User: The target is acylphosphatase from Bacillales: MIHQHLVVHGKVQGVGFRAYTARQAANLNIRGWVRNHPEGTVEINAAGSAEAMEAFVRAVKKGPPGSRVDLVEITSLDVPLTDQTFTIRR

The starting antibody Fv, numbered sequentially along each chain, is: VH: EVKLVESGGGLVKPGGSLKLSCAASGFKVRFTEMSWVRQTPEKRLEWVVSINPLGQTNYLDSVKGRFTVSRDNARNILYLQMTSLRSEDTAMYFCARLNVIESVNPSESGVWGAGTSVTVSS VL: DVLMTQTPLSLPVSLGDQASISCRSSQTLLDALGKNDLDWFLQKPGQSPKLLIYKASNRASGVPDRFSGSGSGTDFTLKISRVEAEDLGVYYCFQDLKKPWTFGGGTKLEIK

This is the structural model for those sequences.
């Protein structure tokens, strides 16, 4: 189980990024959440198998059509993620 | 450019207190895992504490209960509140961003400030 | 706790020599993503540490290619193919796989 915190910079709000992230998480059995920040970034807290997380991160770096991902800051966390599903947070 | 500037060090007596500050620029402390690392007079490096983006903290056992890390995300400042100081806490204290796993520019990992000196002496 | 052992403690060299520094960990540093969570820092006299190598073998930005890192698991090596005066200082290995995060004891590179 890999738990990572991601911060996505670029043209990433108002382009369906949170919905895209939630679809990718559902497909890959990733638990956690995604939210927007007022500064224009998208914040993701996610956990899954090592293989699933690698695929998830690749998908986040790509982003949905109409987005531009300039930077993804990733921090590995050594505590368990307790979320049972993947949710969009406001 | 990523930059870290520590302040608040000084000379204190055993049992005393100090609060260290670290002003960060070029990135947001709330989005990364931030650490305090100290260098003893013998030049040994010792990780002291980290705070992760979720606000969770981990402490070196010998400082647990005496030191408290916190951050002011609006001002982009990391703090270390030290209490019940002992002579073995004497060190140069560095603020550092050590362990960002994936970044478009990985050279921004492993960034340290210049440090602030803490001397605990009678 | 993960014990990090560096050898040698002091490494006198002539300019232009190859230098090799060893770091051994008491536990494997391979993480669940298959990466070795081992970094190398250089602290030049009067300065704070600076990142040289991350994840065992990747050079940080601006680090000359005469620096290379290798190894996996518990045994790691930093090599300098041709020592220059600007390379002098203390080298530390560092692991961030398990808290408490730990540093090696340091290797002082000095001109003979």
């Amino acid at each position: 189980m890999i738990h990572q915190h991601l911060v996505v910079h670029g043209k990433v709000q108002g382009v369906g990024f949170r919905a895209y992230t939630a679809r990718q998480a559902a497909n890959l059995n990733i638990r956690g959440w995604v939210r927007n920040h007022p500064e224009g970034t998208v914040e993701i807290n996610a956990a899954g198998s090592a293989e699933a997380m690698e695929a998830f991160v690749r998908a986040v770096k790509k982003g949905p059509p109409g987005s531009r991902v300039d930077l993804v800051e990733i921090t590995s966390l050594d505590v368990p993620l307790t979320d049972q599903t993947f949710t969009i947070r406001r | 450019e990523v930059k870290l500037v520590e302040s608040g060090g000084g000379l204190v007596k055993p049992g005393g207190s100090l609060k260290l500050s670290c002003a960060a620029s070029g990135f947001k402390v709330r989005f990364t895992e931030m650490s305090w690392v100290r260098q003893t007079p013998e030049k040994r490096l010792e990780w002291v504490v980290s705070i992760n983006p979720l606000g969770q903290t981990n402490y070196l056992d010998s400082v647990k209960g005496r030191f408290t890390v916190s951050r002011d995300n609006a001002r982009n400042i990391l703090y270390l509140q030290m209490t019940s100081l002992r002579s073995e806490d004497t060190a140069m204290y560095f603020c550092a961003r050590l362990n960002v796993i994936e970044s478009v520019n990985p050279s921004e990992s492993g960034v340290w400030g210049a440090g602030t000196s803490v001397t605990v002496s009678s | 706790d993960v014990l990090m052992t560096q050898t040698p403690l002091s490494l006198p060299v002539s300019l232009g020599d190859q230098a090799s520094i060893s770091c051994r960990s008491s536990q494997t540093l391979l993480d669940a993503l298959g990466k070795n969570d081992l970094d190398w820092f250089l602290q030049k006299p009067g300065q704070s540490p600076k990142l040289l190598i991350y994840k065992a073998s990747n050079r940080a930005s601006g680090v000359p290619d005469r620096f290379s890192g290798s190894g996996s698991g518990t045994d790691f090596t930093l090599k300098i193919s041709r020592v220059e005066a600007e390379d002098l200082g203390v080298y530390y290995c560092f692991q961030d796989l398990k808290k408490p995060w730990t540093f090696g004891g340091g290797t002082k590179l000095e001109i003979k």

All structures and outcomes here come from computer prediction, not experiment.

How does a candidate with heavy K28Y, N52F and S103W fare?

Reply: It is predicted to be very harmful. Originally, heavy N52 rests against target L77, while heavy K28 grazes target E39 and heavy S103 grazes target L71 and V72. With three aromatics in their place, the antibody has no reliable modelled position. Crowding is possible, but no single substitution can be blamed.

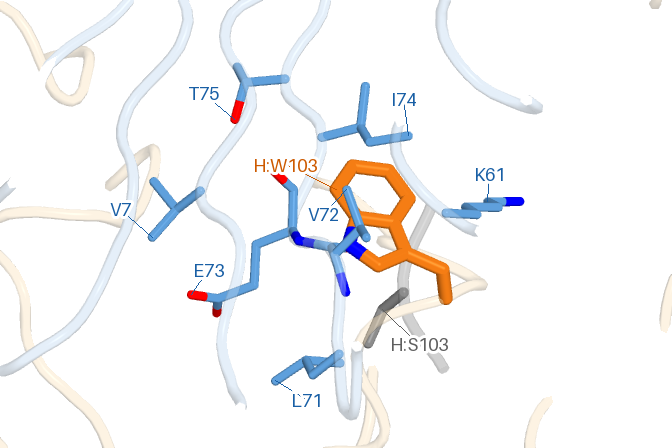
Heavy S103W, overlaid on the earlier pose near target L71, V72 and E73, with the old side chain gray, the new orange and target residues blue. These views use one predicted model apiece and draw its polar contacts as dashes; the text goes by what most predictions agree on, which may be fewer bonds.

User: What about heavy R97N and V104Q with light L33Y?

Reply: This too is predicted to be strongly harmful. Before the change, light L33 sits against target I2, A50 and E54, heavy R97 brushes target E73, and heavy V104 skims target D70 to V72. The candidate cannot be placed with confidence, so there are no new contacts to explain the loss.

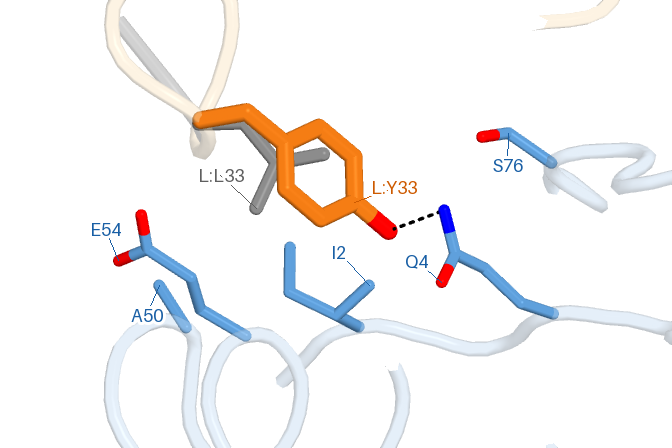
Light L33Y with target I2, Q4, A50 and E54.

User: And heavy R30T with S103R?

Reply: The pair is predicted to be harmless, with no clear gain. Heavy T30 removes a positive charge near target R35 but finds no stable contact. Heavy R103 goes beyond serine's faint touch, lying against target L71 and forming a salt bridge with E73. These attractive features do not add up to an advantage, and the starting sequence remains the working design.

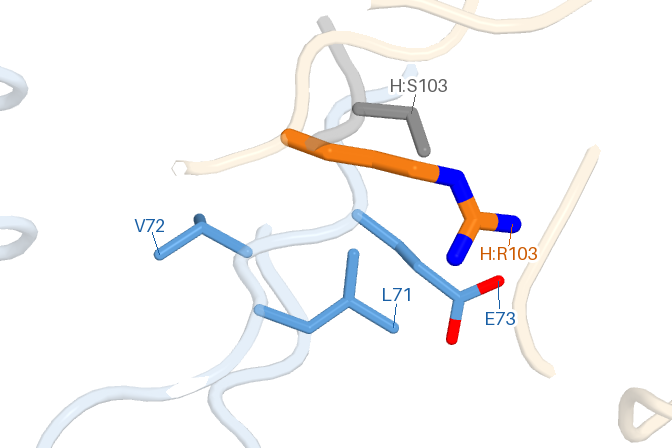
Heavy S103R with target L71, V72 and E73.

User: What do heavy R97K and S103Y do alongside light L33P?

Reply: They are predicted to be very harmful. No dependable pose emerges to compare with the old contacts, including those of light L33 with target I2, A50 and E54. Proline may distort CDR-L1, and lysine keeps arginine's charge without its hydrogen-bonding geometry, but the effects cannot be separated.

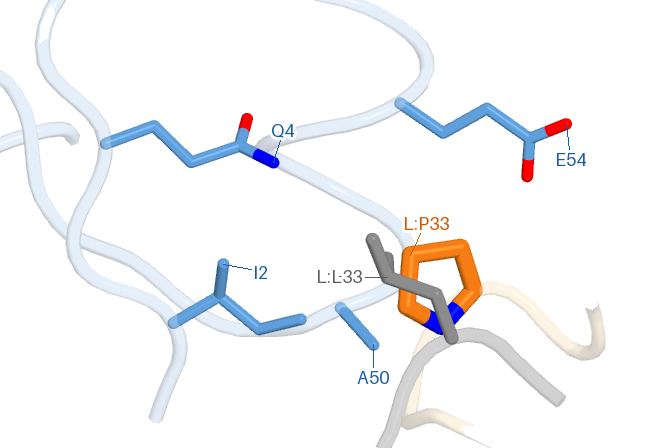
Light L33P with target I2, Q4, A50 and E54.

User: How about heavy K28Q and L54H?

Reply: A strongly harmful effect is predicted, again with the pose uncertain. Heavy K28 only grazes target E39, whereas heavy L54 makes a hydrophobic contact with target L77. A polar histidine may suit that neighbor poorly, though it is not tested alone.

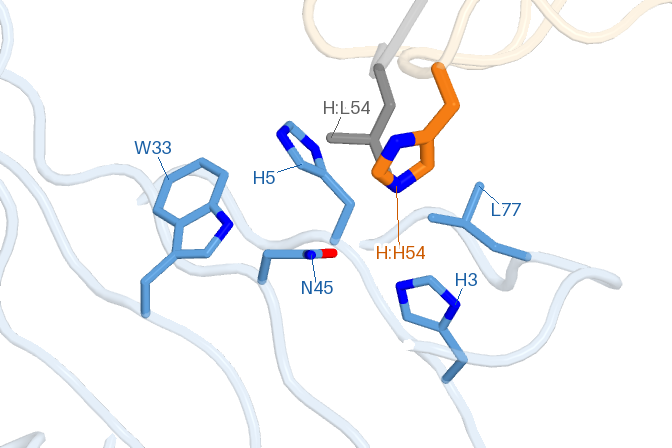
Heavy L54H with target H5, W33, N45 and L77.

User: What happens with heavy F31H and light L33F?

Reply: This candidate is predicted to be helpful and becomes the working design. Heavy F31 lies against target V7 and H37. Histidine keeps the V7 contact and adds hydrogen bonds to target E39 and E73, which phenylalanine's ring cannot form. Light F33 retains leucine's contacts with target I2, A50 and E54 and also reaches Q4. Either substitution could account for the gain.

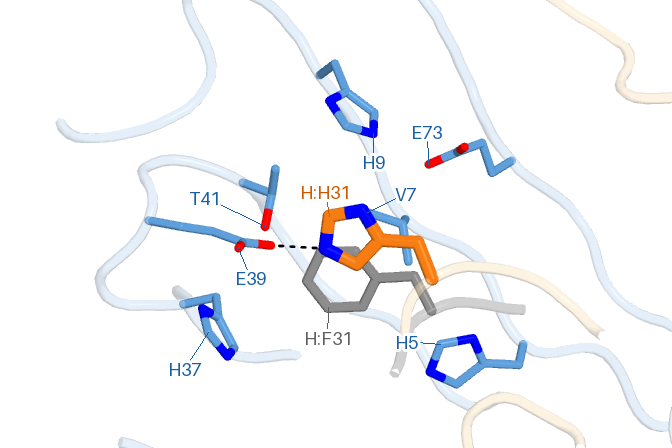
Heavy F31H with target V7, H37, E39 and E73.

User: And heavy I101T with V104Q?

Reply: They are predicted to be harmless but no better, so neither is kept. Heavy 101 shifts from target E73 to I74. Heavy 104 trades its contact with target K61 for glancing ones along V69 to V72, and heavy S103 leaves target L71. CDR-H3 seems able to rearrange at little cost.

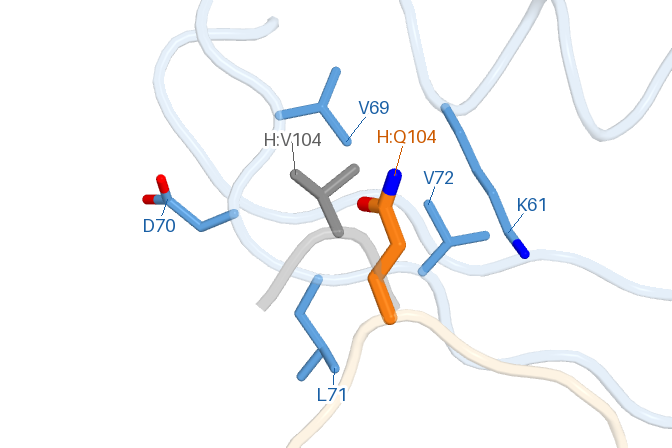
Heavy V104Q with target K61, D70, L71 and V72.

User: What does heavy R30Y do?

Reply: It is predicted to be helpful and joins the working design. Heavy R30 packs against and hydrogen-bonds to target H37, and forms a salt bridge with E39. Tyrosine has just a hydrogen bond to target E39. The gain belongs to this substitution, but the contacts do not explain it.

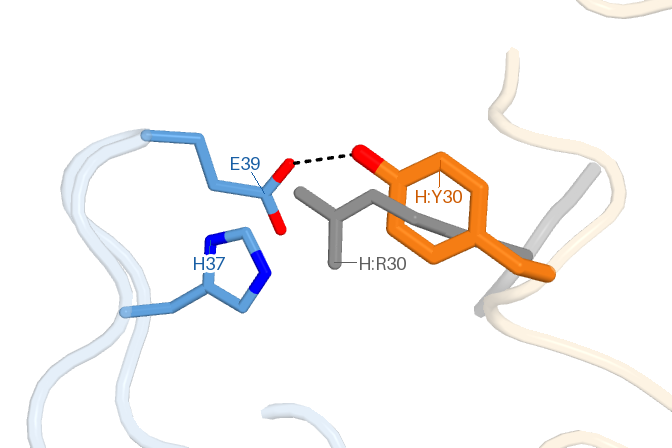
Heavy R30Y with target H37 and E39.

User: How do heavy T32G and light F33Y fare?

Reply: Together they are predicted to be harmful. Light Y33 keeps the ring's contacts with target I2, A50 and E54, adds M53 and hydrogen-bonds to Q4. However, heavy G32 loses threonine's contact with target E73 and only brushes T75. Heavy E102 also loses its salt bridge to target K61, and heavy S103 its contact with target L71. Removing the threonine side chain may loosen the heavy-chain fit.

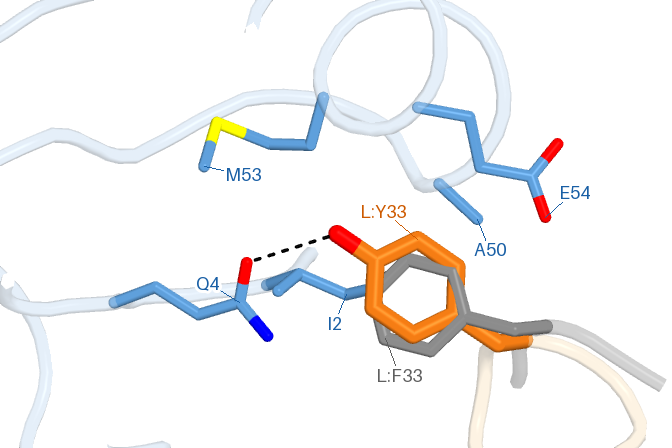
Light F33Y with target I2, Q4, A50, M53 and E54.

User: What about heavy E102I and V104P with light A32S?

Reply: The combination is predicted to be helpful, and all three enter the working design. Heavy 102 gives up its salt bridge to target K61 and its contact with I74 to lie against L71 and E73. Heavy 104 moves from target K61 and V69 to L71, while light 32 stays on target I2.

Nearby, heavy I101 and S103 lose contacts with target E73 and L71, respectively. In exchange, heavy I101 forms a backbone-to-backbone hydrogen bond with target I74, and heavy N99 bonds to the backbone of target S76. CDR-H3 may now align better with this strand, though no substitution can take sole credit.

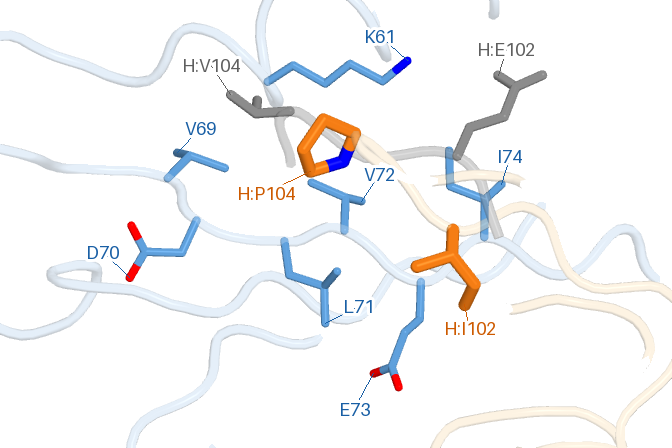
Heavy E102I and V104P with target K61, L71, E73 and I74.

User: And heavy V100K with light F33L?

Reply: These are predicted to be very harmful. Heavy K100 keeps valine's contact with target E73 and adds a salt bridge, but heavy R97 loses its own bridge to that glutamate. Heavy I102 also leaves target E73, and heavy N99 loses its bond to target S76. Light L33 no longer reaches target Q4. The lysine may compete with heavy R97, although the smaller light-chain residue could contribute too.

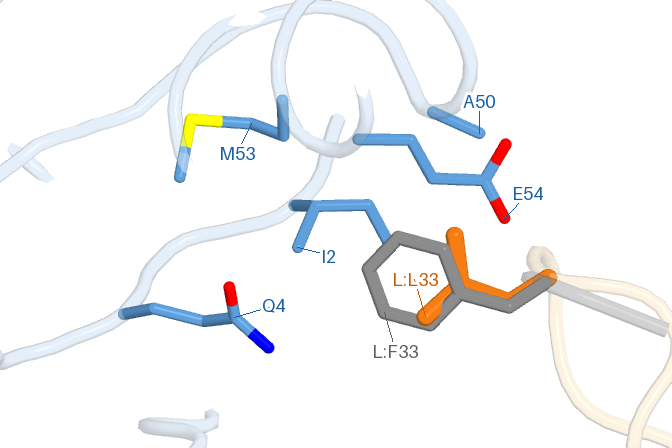
Light F33L with target I2, Q4, A50 and E54.

User: What does heavy T32V do?

Reply: It is predicted to be harmless, without earning a place in the working design. Similarly shaped valine rests on target E73 as threonine does, suggesting that the hydroxyl is dispensable. The salt bridge from heavy R97 to target E73 disappears, so losing it need not be costly.

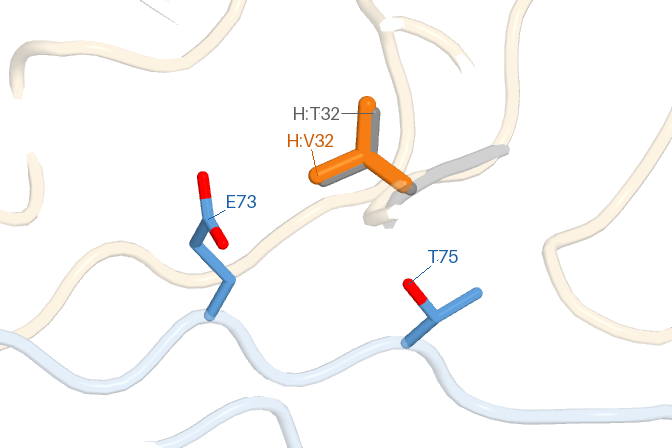
Heavy T32V with target E73 and T75.

User: What about light F33Y by itself?

Reply: The prediction is harmless, with no benefit, so phenylalanine stays. Tyrosine again adds target M53 and a hydrogen bond to Q4, while heavy I101 stops packing against target I74. This points to heavy T32G as the problem in the earlier pairing, although the working design has since changed.

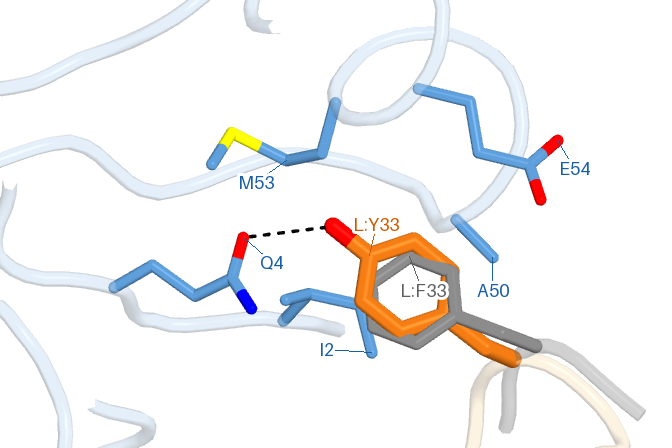
Light F33Y with target I2, Q4, A50, M53 and E54.

User: How do heavy P53N and light S32V fare?

Reply: They are predicted to be severely harmful. In the working design, heavy P53 nestles against target H5 and T75, and light S32 touches target I2. The candidate has no trustworthy pose. Losing proline's rigidity or adding valine's bulk might each be responsible.

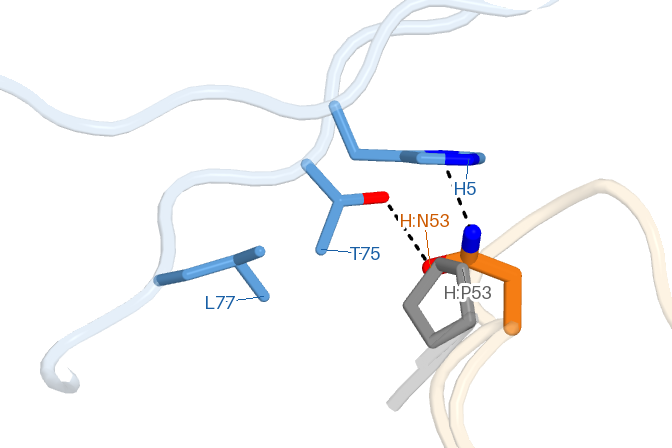
Heavy P53N with target H5, T75 and L77.

User: And heavy L54Y?

Reply: It is predicted to be harmful. Tyrosine keeps leucine's contact with target L77, reaches H5, W33 and N45, and hydrogen-bonds to N45. Yet heavy P53 loses target T75, and heavy N99 loses its bond to target S76. Accommodating the ring may shift neighboring contacts that matter more.

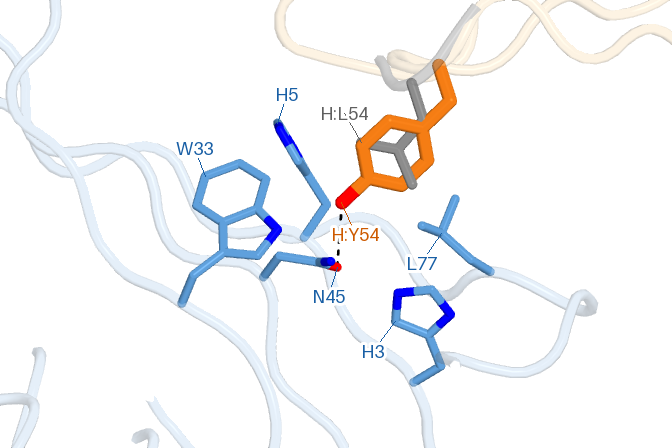
Heavy L54Y with target H5, W33, N45 and L77.

User: What about heavy L54V with light F33V?

Reply: This pair is predicted to be harmful. Heavy V54 still meets target L77, but light V33 keeps only target A50, losing I2, Q4 and E54. Light S32 also comes away from target I2. Valine seems too short for the light-chain site, though the heavy substitution may share the cost.

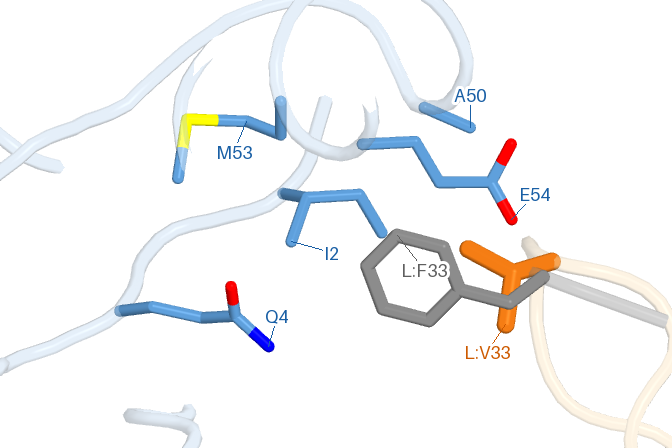
Light F33V with target I2, Q4, A50 and E54.

User: Which design is best overall, and what does this target want?

Reply: The best carries heavy R30Y, F31H, E102I and V104P with light A32S and L33F. It is predicted to be far better than the start, with a confidently modelled interface.

Its sequence is: VH: EVKLVESGGGLVKPGGSLKLSCAASGFKVYHTEMSWVRQTPEKRLEWVVSINPLGQTNYLDSVKGRFTVSRDNARNILYLQMTSLRSEDTAMYFCARLNVIISPNPSESGVWGAGTSVTVSS VL: DVLMTQTPLSLPVSLGDQASISCRSSQTLLDSFGKNDLDWFLQKPGQSPKLLIYKASNRASGVPDRFSGSGSGTDFTLKISRVEAEDLGVYYCFQDLKKPWTFGGGTKLEIK

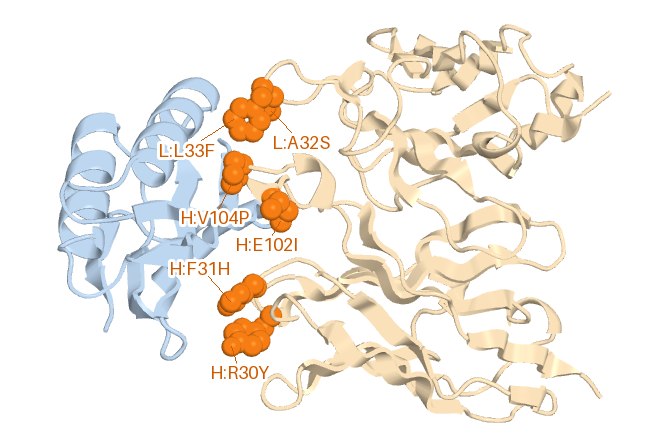
The final complex, with the target pale blue, the binder pale orange and side chains that differ from the start as orange spheres.

The predictions favor CDR-H3 running along the target strand from L71 to S76. Heavy I101 and S103 pair with the backbone of target I74 and V72, heavy N99 bonds to target S76, and nonpolar heavy I102 and P104 cover target L71. Around target E73, they favor a hydrogen-bonding histidine at heavy 31, which also reaches target E39, and a small branched residue at heavy 32. Arginine at heavy 97 is worth keeping, since both candidates replacing it fare badly, albeit with other substitutions.

Elsewhere, they favor tyrosine at heavy 30 against target H37, proline at heavy 53 against target H5 and T75, and leucine at heavy 54 beside target L77. At light 33, phenylalanine or tyrosine spans target I2, Q4, A50 and E54.

They argue against tyrosine at heavy 54 and, less certainly because these come in combinations, glycine at heavy 32, lysine at heavy 100 and smaller residues at light 33. An added salt bridge or hydrogen bond does not by itself improve predicted binding, especially when neighboring contacts are lost.